A phenylalanine on one helix of YciE, a ferritin-like metal-binding protein from Bacteroidota, offered an aromatic surface amid the charged and polar side chains of the site studied here. The starting design was a 63-residue minibinder that met this site with two helices and a loop. All structures and effects on binding are a prediction model's estimates, not measurements.

Target sequence: MKTLEDLFKYQIKNLFSAETQLLIALQEMAKTINDKKLTKIIENHFDESKKQKSRLEVICREINISPSGKKCLAINGIIKEAEKFIKQAATNEVLDAGLIAIAQSIIHYEISRYGTAVRYAKELGLKEISEKLQETLDEEYNLNITLNKIAENKINRKALDTKK

Starting binder sequence: QEKKEYMIRFLIELIKELEREIAFAKSFKDDDDDDDEDQKDFIDDQESKIRFLLALIAKLKSQ

In silico complex, binder last:
């Protein structure tokens, strides 16, 4: 990997792996979550991730690269932590609170990588590709705002109150 | 009940997405030897996940 173009292609493959793994993780989280508002947020995230993956497929065709690459280790690690956490949470309220934290970790990873990918696409003169990636980045920012609101106002307070 | 049927439909939708990913990956005839190994690993991984999800659907239907 020697050029910005090589680095950009690497990031597209990494993001495709991340979105693929994320679909499975979001389905499992939606099944596990108890708060109805949080469940709907995760289901919406699943639907957005499908669209985001489709945008990556269009990009792969436009720059003529295979979507297949090395597995995204960062997302895999977060998902493995989620699986262990789900087994250890003793109450539904603690489970929901912890799953918000996990979802926010995923979203911040995606904000970081999509933000960088947008910047690389712009430097490479790939205007339409940059716009597709920006659309995904905007979606992730909106999800982050939504998760912050539910975490601060309701879910963490429910988990705190379960001892009493 | 209705929650079980909802979960099964969600799992079916997920399987369809994984099948789409496999088909998309296969549509590339790449001449790089590293890409061939990565494609095979990717497809094997998705097929393993599909088998797991199908088993989960069967278990839910048996309950």
């Amino acid at each position: 990997m020697k050029t910005l173009e090589d680095l950009f292609k690497y990031q597209i493959k990494n993001l495709f792996s991340a979105e693929t793994q994320l679909l499975i993780a979001l389905q499992e989280m939606a099944k596990t979550i108890n708060d109805k508002k949080l469940t709907k947020i995760i289901e919406n995230h699943f639907d957005e991730s499908k669209k985001q993956k489709s945008r990556l497929e269009v990009i792969c065709r436009e720059i003529n690269i295979s979507p297949s690459g090395k597995k995204c280790l960062a997302i895999n690690g977060i998902i493995k932590e989620a699986e262990k956490f789900i087994k250890q949470a003793a109450t539904n309220e603690v489970l929901d609170a912890g799953l918000i934290a996990i979802a926010q970790s995923i979203i911040h990873y995606e904000i970081s990588r999509y933000g960088t990918a947008v910047r690389y696409a712009k430097e490479l003169g790939l205007k339409e590709i940059s716009e597709k990636l920006q659309e995904t980045l905007d979606e992730e920012y909106n999800l982050n705002i939504t998760l912050n609101k539910i975490a601060e106002n309701k879910i963490n307070r429910k988990a705190l109150d379960t001892k009493k | 009940q209705e929650k079980k049927e909802y979960m099964i439909r969600f799992l079916i939708e997920l399987i369809k997405e994984l099948e789409r990913e496999i088909a998309f990956a296969k549509s590339f005839k790449d001449d790089d030897d590293d890409d061939d190994e990565d494609q095979k690993d990717f497809i094997d991984d998705q097929e393993s996940k599909i088998r797991f999800l199908l088993a989960l659907i069967a278990k839910l239907k048996s309950q």

Every change was made in the binder, on the best design so far, and was carried forward only where stated.

## Round 1: position 10

Phenylalanine 10, in the first helix, was changed to isoleucine. Its ring had rested against the target's Gln27, Ala30 and Phe46. No effect on affinity was expected, and the starting design stayed. Ile10 touched only Gln27, suggesting that the ring's wider reach was dispensable.

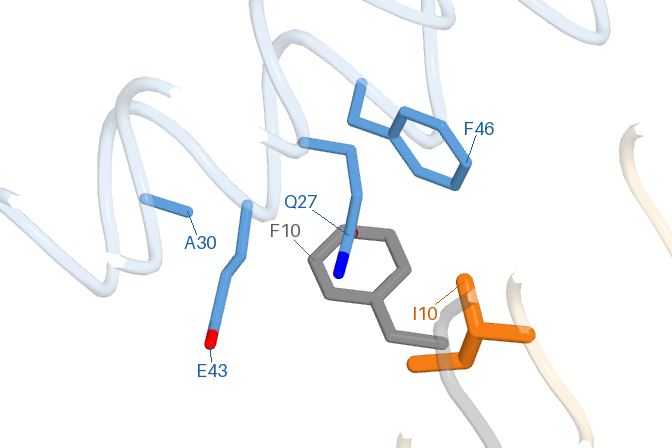
Phenylalanine 10 to isoleucine, with the old side chain gray, the new one orange and the target's Gln27, Ala30, Glu43 and Phe46 blue. In every panel, a dashed line is a polar contact in that particular model; the text counts only contacts that most of the models share.

## Round 2: position 39

Glutamine 39, which grazed the target's Ser68 from the second helix, was changed to glutamate. By the model's reckoning, the variant was a weaker binder. It could not be placed reliably on the target. Another negative charge beside the binder's acidic loop may have been unfavorable, but so slight a contact explained little.

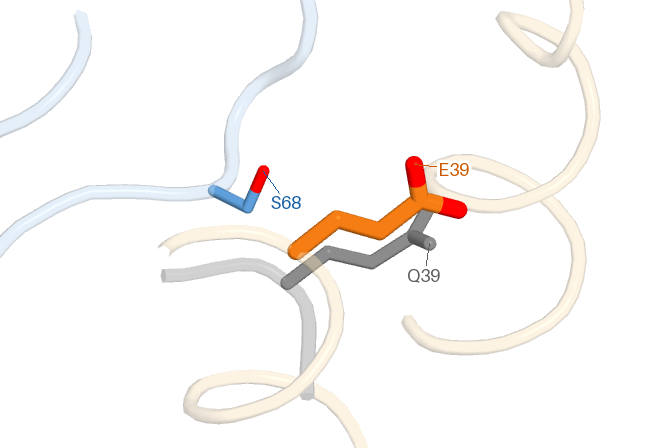
Glutamine 39 to glutamate, beside the target's Ser68.

## Round 3: positions 7 and 24

Methionine 7 was changed to glutamine and phenylalanine 24 to tyrosine. Met7 had touched the target's Lys31, while Phe24 lay against its Glu57, Cys60, Arg61 and Pro67. The variant was computed to be far worse than the best design so far, and its position was uncertain. Both changes added polarity at nonpolar contacts, so either could have been responsible.

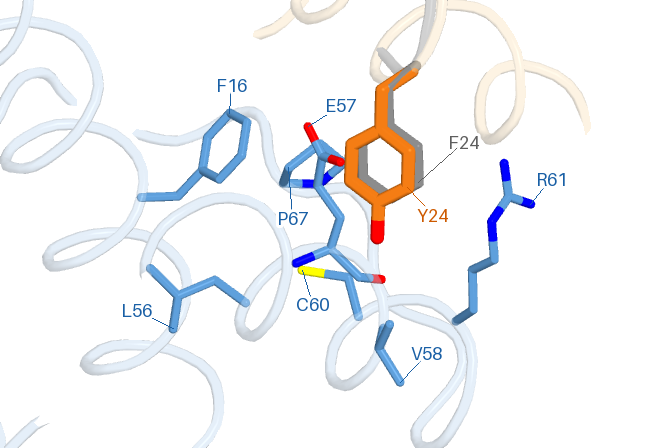
Phenylalanine 24 to tyrosine, laid onto the earlier pose, near the target's Glu57, Cys60, Arg61 and Pro67.

## Round 4: positions 18 and 28

Leucine 18 was changed to glycine and phenylalanine 28 to tryptophan. Leu18 had contacted the target's Ile24, and Phe28, in the binder's loop, covered target Cys60, Arg61 and Ile65 through Pro67. According to the prediction, the pair made the binder much worse at holding the target. No dependable complex emerged. Glycine may have loosened the first helix, or the larger ring may have fitted poorly.

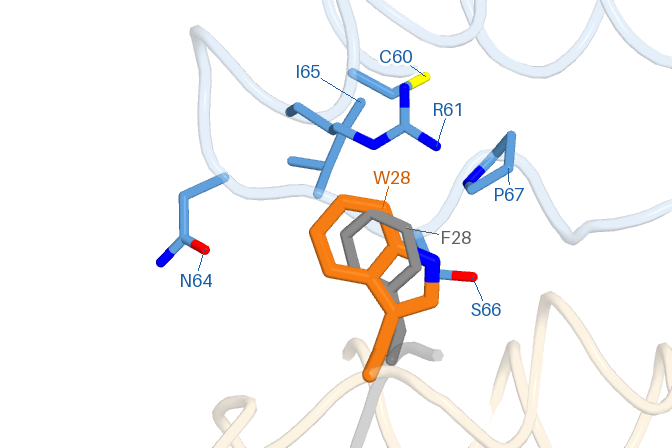
Phenylalanine 28 to tryptophan, by the target's Cys60, Arg61 and Asn64 through Pro67.

## Round 5: positions 20, 38, 39 and 49

Arginine 20 was changed to asparagine, aspartate 38 to glutamine, glutamine 39 to tyrosine and lysine 49 to leucine. Arg20 and Asp38 had formed salt bridges with the target's Glu57 and Lys70, respectively; Gln39 brushed its Ser68 and Lys49 touched its Ile24. Together the changes produced a predicted loss in binding. The arrangement was unresolved, and no single cause could be identified.

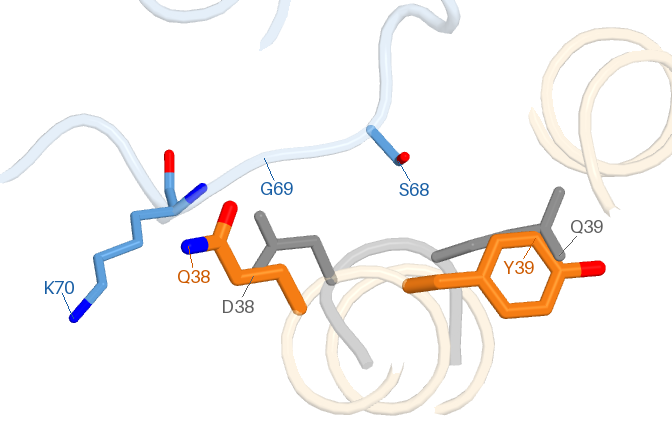
Aspartate 38 to glutamine and glutamine 39 to tyrosine, near the target's Ser68, Gly69 and Lys70.

## Round 6: positions 25 and 28

Alanine 25 was changed to glycine and phenylalanine 28 to alanine. Ala25 had lightly touched the target's Pro67 and Ser68, next to the patch under Phe28. Binding was expected to be weaker than for the best design so far. The model found no convincing placement. Removing the ring probably sacrificed nonpolar contact, although glycine could also have frayed the helix.

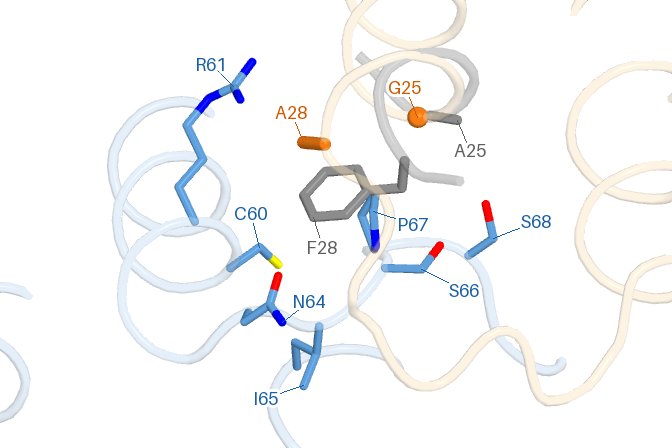
Phenylalanine 28 to alanine and alanine 25 to glycine, laid onto the earlier pose, by the target's Cys60, Arg61 and Asn64 through Ser68.

## Round 7: position 38

Aspartate 38, in the second helix, was changed to asparagine. It had lain against the target's Gly69 and paired with its Lys70. The predicted effect on affinity was beneficial, and the change was carried forward.

Asn38 retained only the Gly69 contact. Elsewhere, the binder lost Arg20's salt bridge to target Glu57 and Glu21's hydrogen bond to target Thr20, so contacts did not explain the gain. A neutral side chain of the same size may have eased repulsion within the binder's acidic stretch.

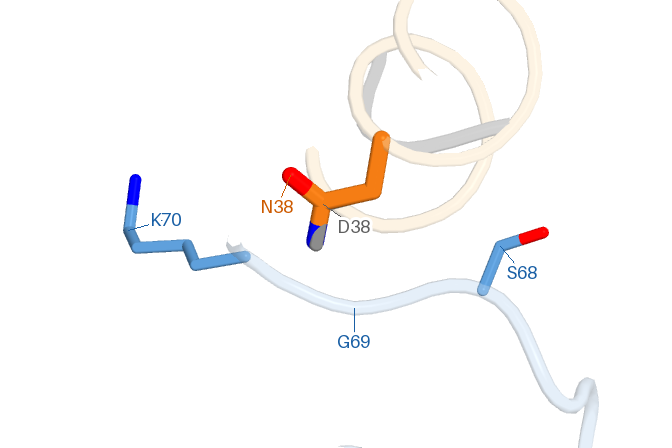
Aspartate 38 to asparagine, beside the target's Ser68, Gly69 and Lys70.

## Round 8: position 7

Methionine 7, which leaned on the target's Lys31, was changed to arginine. The model judged this a much weaker binder and could not position it with confidence. A positive charge near that lysine may have been costly in this particular sequence, although no reliable structure supported the idea.

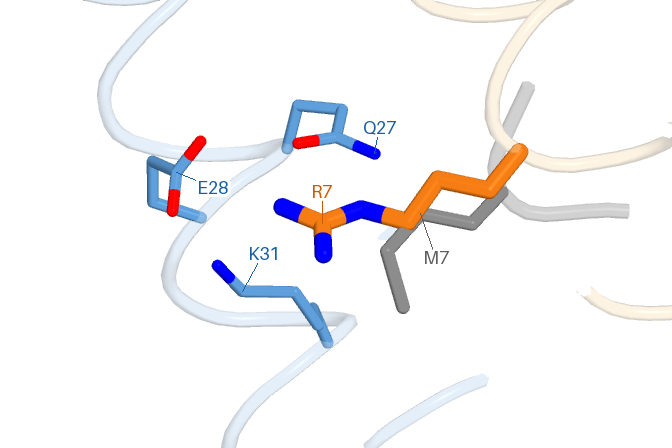
Methionine 7 to arginine, near the target's Gln27, Glu28 and Lys31.

## Round 9: positions 21 and 28

Glutamate 21 was changed to tyrosine and phenylalanine 28 to serine. Glu21 had touched the target's Thr20 and formed a salt bridge with its Lys53; Phe28 covered the patch around target Pro67. Against the best design so far, the computed result was far worse. The binding mode was unclear, plausibly because a charge pair and a broad nonpolar contact were removed together.

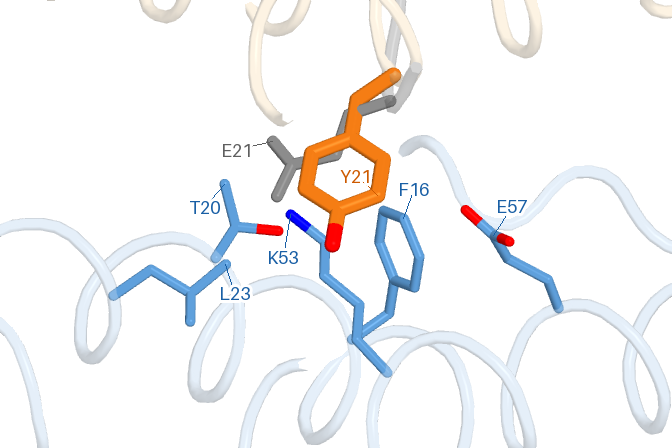
Glutamate 21 to tyrosine, among the target's Phe16, Thr20, Leu23, Lys53 and Glu57.

## Round 10: positions 7, 13, 14 and 35

Methionine 7 was changed to glutamate, glutamate 13 to leucine, leucine 14 to methionine and aspartate 35 to tyrosine. Met7 had met the target's Lys31, and Leu14 its Leu23, Ile24, Gln27 and Phe46. Glu13 and Asp35 had paired with target Lys50 and Lys13, respectively. The prediction made the variant far worse at holding the target, with no trustworthy structure. Losing both salt bridges or disturbing the central leucine's fit could have contributed.

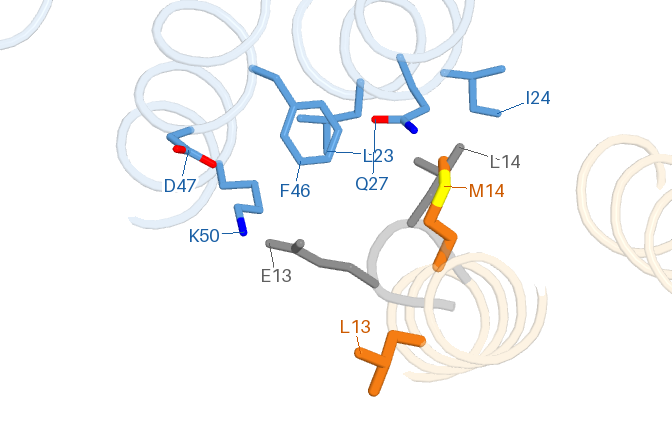
Leucine 14 to methionine and glutamate 13 to leucine, facing the target's Leu23, Ile24, Gln27, Phe46, Asp47 and Lys50.

## Round 11: positions 10, 11, 24 and 45

Phenylalanine 10 was changed to tyrosine, leucine 11 and phenylalanine 24 each to asparagine, and aspartate 45 to threonine. Phe10 and Leu11 had shared the target's Gln27, with Phe10 also reaching its Phe46. Phe24 sat by target Cys60 and Pro67, and Asp45 skimmed target Lys71. The set produced a large predicted loss in binding and left the placement in doubt. Making three nonpolar contact residues more polar was a plausible cause.

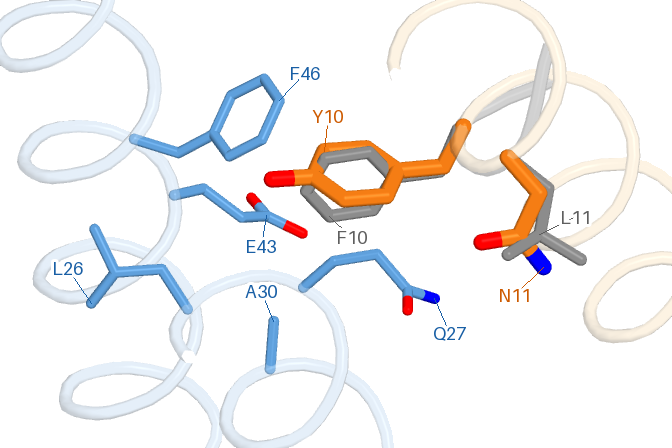
Phenylalanine 10 to tyrosine and leucine 11 to asparagine, laid onto the earlier pose, near the target's Gln27, Ala30, Glu43 and Phe46.

## Round 12: positions 10 and 27

Phenylalanine 10 was changed to tyrosine and serine 27 to glutamate. Phe10 had contacted the target's Gln27 and Phe46, while the binder's Ser27 hydrogen-bonded to target Arg61. Binding was expected to be much weaker, and no firm complex was obtained. Tyr10 had now appeared in two large losses, perhaps because its hydroxyl was poorly accommodated, but it was never tested alone.

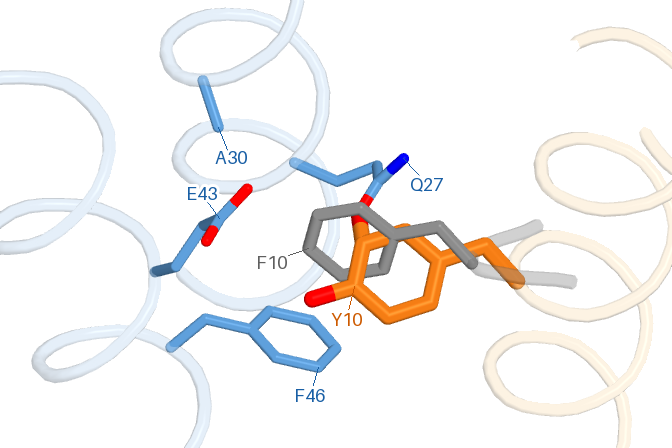
Phenylalanine 10 to tyrosine, by the target's Gln27, Ala30, Glu43 and Phe46.

## Round 13: positions 13 and 38

Glutamate 13 was changed to aspartate and asparagine 38 to glutamine. Glu13 had paired with the target's Lys50 while lying near its like-charged Asp47; Asn38 touched target Gly69. The modelled effect on affinity was strongly detrimental, and the docking was uncertain. Both changes altered only length, suggesting that reach mattered at one or both positions, or that aspartate weakened the helix.

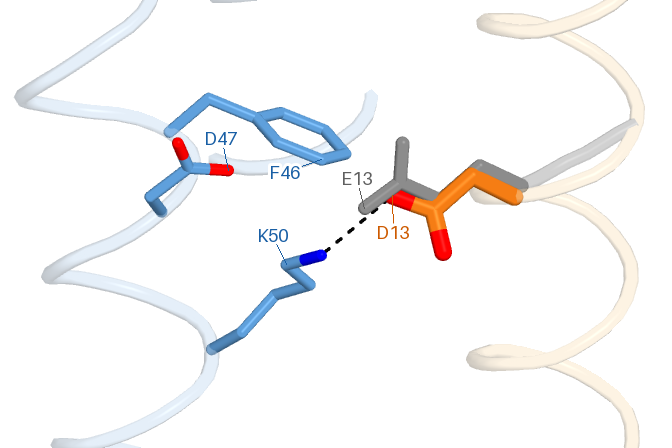
Glutamate 13 to aspartate, near the target's Phe46, Asp47 and Lys50.

## Round 14: positions 6 and 11

Tyrosine 6 was changed to leucine and leucine 11 to alanine. Tyr6 had hydrogen-bonded to the target's Glu43, and Leu11 rested on its Gln27. By the model's reckoning, this was a stronger binder, and both changes were kept.

Leu6 settled against target Ala30 and Glu43, while Ala11 only grazed Gln27. The binder's Lys3 gained contact with target Lys31 and hydrogen bonds to the backbone of Lys31 and Ile33. Some contacts further along were lost, including Leu18's with target Ile24. Smaller side chains may have let the start of the helix sit closer, though neither change could be credited alone.

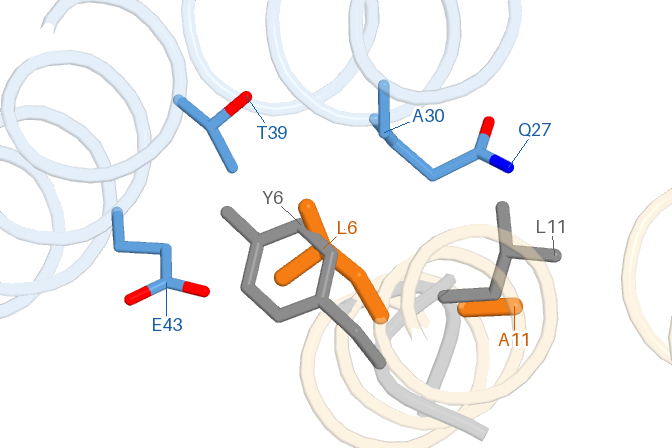
Tyrosine 6 to leucine and leucine 11 to alanine, with the old binder laid onto the new pose, by the target's Gln27, Ala30, Thr39 and Glu43.

## Round 15: position 21

Glutamate 21 was changed to aspartate. It had touched the target's Phe16, hydrogen-bonded to its Thr20 and paired with its Lys53. The variant was computed to be about equivalent to the best design so far and was not adopted. Asp21 lost Thr20 but kept the Phe16 contact and the salt bridge, suggesting that charge mattered more than length here.

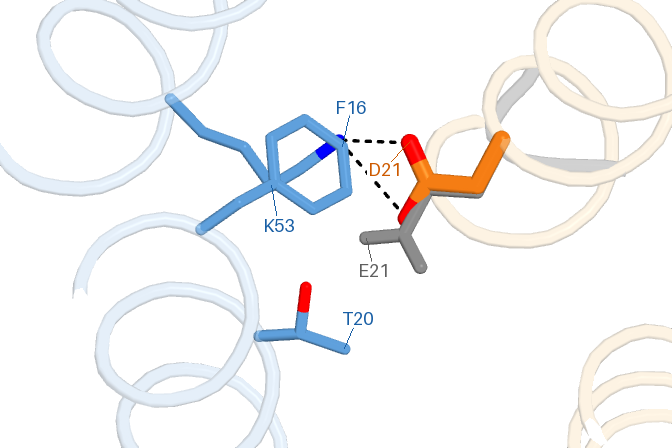
Glutamate 21 to aspartate, beside the target's Phe16, Thr20 and Lys53.

## Round 16: positions 3, 6, 10 and 33

Lysine 3 was changed to tyrosine, leucine 6 to phenylalanine, phenylalanine 10 to tryptophan and aspartate 33 to glutamate. Lys3 had bonded to the target's backbone at Lys31 and Ile33, and Leu6 touched its Ala30 and Glu43. Phe10 by now spanned target Leu26, Gln27, Ala30, Ile42, Glu43 and Phe46; Asp33 had no lasting contact. According to the prediction, the binder became far worse at holding the target.

Tyr3 lost the bond to Ile33, Phe6 lost Ala30, and Trp10 no longer reached Leu26 or Ile42. Glu33 remained unengaged. The added bulk probably kept this end of the helix from seating closely.

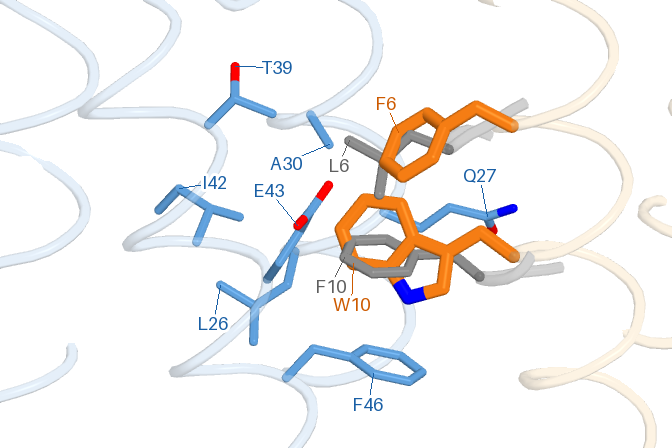
Phenylalanine 10 to tryptophan and leucine 6 to phenylalanine, facing the target's Leu26, Gln27, Ala30, Thr39, Ile42, Glu43 and Phe46.

## Round 17: positions 7, 10, 21 and 49

Methionine 7 was changed to arginine, phenylalanine 10 to leucine, glutamate 21 to aspartate and lysine 49 to valine. Met7 had touched the target's Ala30 and Lys31, and Phe10 the broad patch around its Phe46. Glu21 had paired with target Lys53, while Lys49 touched target Ile24 and paired with Glu28. The combination produced a predicted gain in binding, and all four changes were carried forward.

Arg7 kept methionine's contacts, Leu10 retained Gln27 and Phe46, Asp21 preserved its salt bridge, and Val49 held only Ile24. The binder's Arg9 gained a salt bridge to target Glu43. Asp21 alone had been neutral, and the gain could not be assigned to any one change. Arg7 had fared badly in round 8, so its effect evidently depended on context, perhaps on the smaller neighbors now around it.

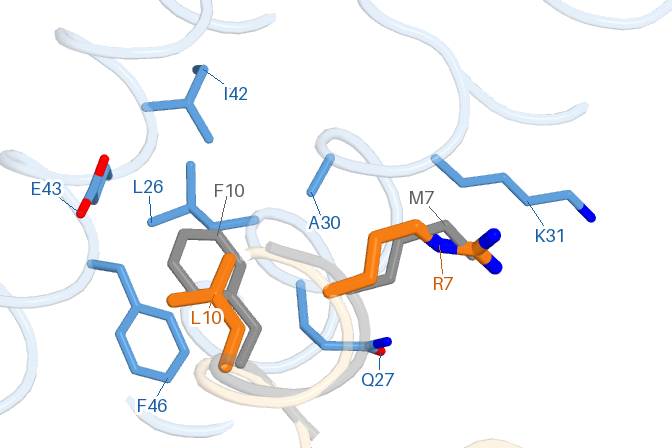
Phenylalanine 10 to leucine and methionine 7 to arginine, near the target's Gln27, Ala30, Lys31, Glu43 and Phe46.

## Round 18: positions 4 and 17

Lysine 4 was changed to leucine and glutamate 17 to asparagine. Lys4 had no persistent contact, whereas Glu17 lay against the target's Lys50 and formed a salt bridge with its Lys53. Binding was expected to be on par with the best design so far, which stayed. Leu4 also made no lasting contact. Asn17 hydrogen-bonded to Lys53, which may have compensated for the lost charge pair.

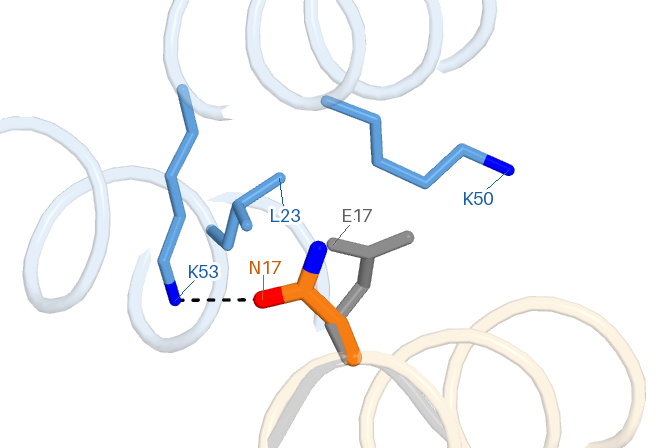
Glutamate 17 to asparagine, by the target's Leu23, Lys50 and Lys53.

## Round 19: positions 6, 17, 28 and 53

Leucine 6 was changed to asparagine, glutamate 17 to glutamine, phenylalanine 28 to leucine and leucine 53 to tyrosine. Leu6 had touched the target's Ala30 and Glu43, Glu17 its Lys50 and Lys53, Phe28 its Asn64 through Pro67, and Leu53 its Gln27. The predicted effect on affinity was strongly detrimental.

The binder shifted on the target. Asn6 disengaged, Gln17 bonded to target Glu57 instead, and Leu28 reached only target Ile65 and Ser66. Tyr53 added contacts with target Leu23 and Phe46, but Lys3 lost its hold on target Lys31. Weakening both ends of the interface probably outweighed the new contacts.

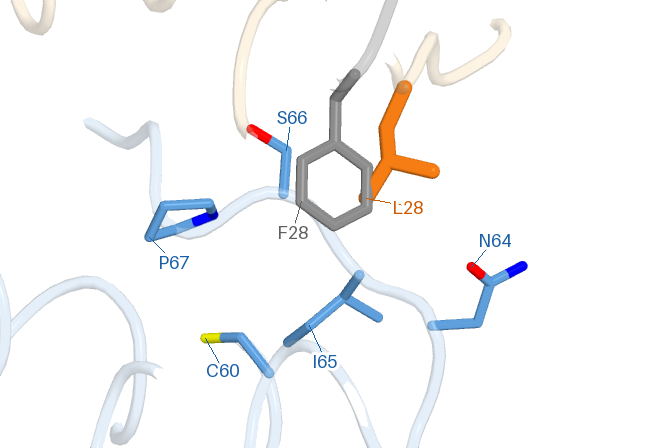
Phenylalanine 28 to leucine, against the target's Cys60 and Asn64 through Pro67.

## The final design

The round 17 design was the best overall, combining the changes from rounds 7, 14 and 17. It was predicted to bind far better than the starting design, with a confidently modelled interface.

Final binder sequence: QEKKELRIRLAIELIKELERDIAFAKSFKDDDDDDDENQKDFIDDQESVIRFLLALIAKLKSQ

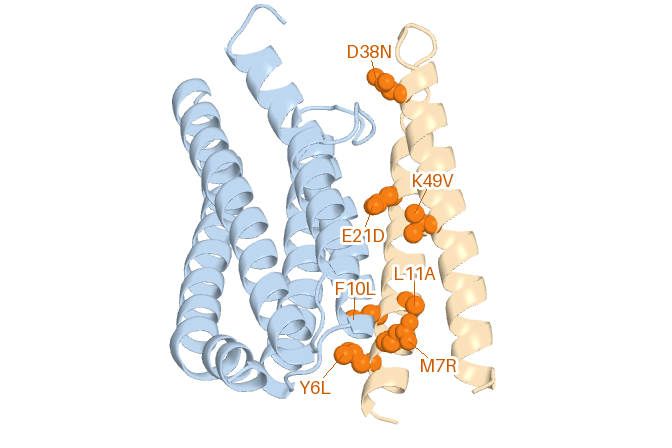
The final complex, with the target pale blue, the binder pale orange and the side chains that differ from the start as orange spheres.

## What the target wanted

The predictions favored a long first helix with modest nonpolar side chains near its start: Leu6 against the target's Ala30, Leu10 and Leu14 against its Gln27 and Phe46, and a small residue at 11. Lys3 secured this end to the target's backbone. Arginine at 7 was tolerated only in the later context.

In the middle, they favored acidic or polar partners for the target's lysines. Glu13 paired with Lys50, while either acid at 21 and glutamate or asparagine at 17 served Lys53. At the far end, Phe24 and Phe28 covered the surface around target Pro67. Every variant replacing either was predicted to bind worse, although each carried other changes too.

On the second helix, the predictions favored neutral asparagine over aspartate at 38. Phe42, never varied, covered target Phe16, while Val49 and Leu53 met target Ile24 and Gln27. The predictions argued against glutamate at 39 and, less directly, against extra aromatic bulk at 3, 6 and 10, glycine in the first helix, and polar replacements for the main nonpolar contacts.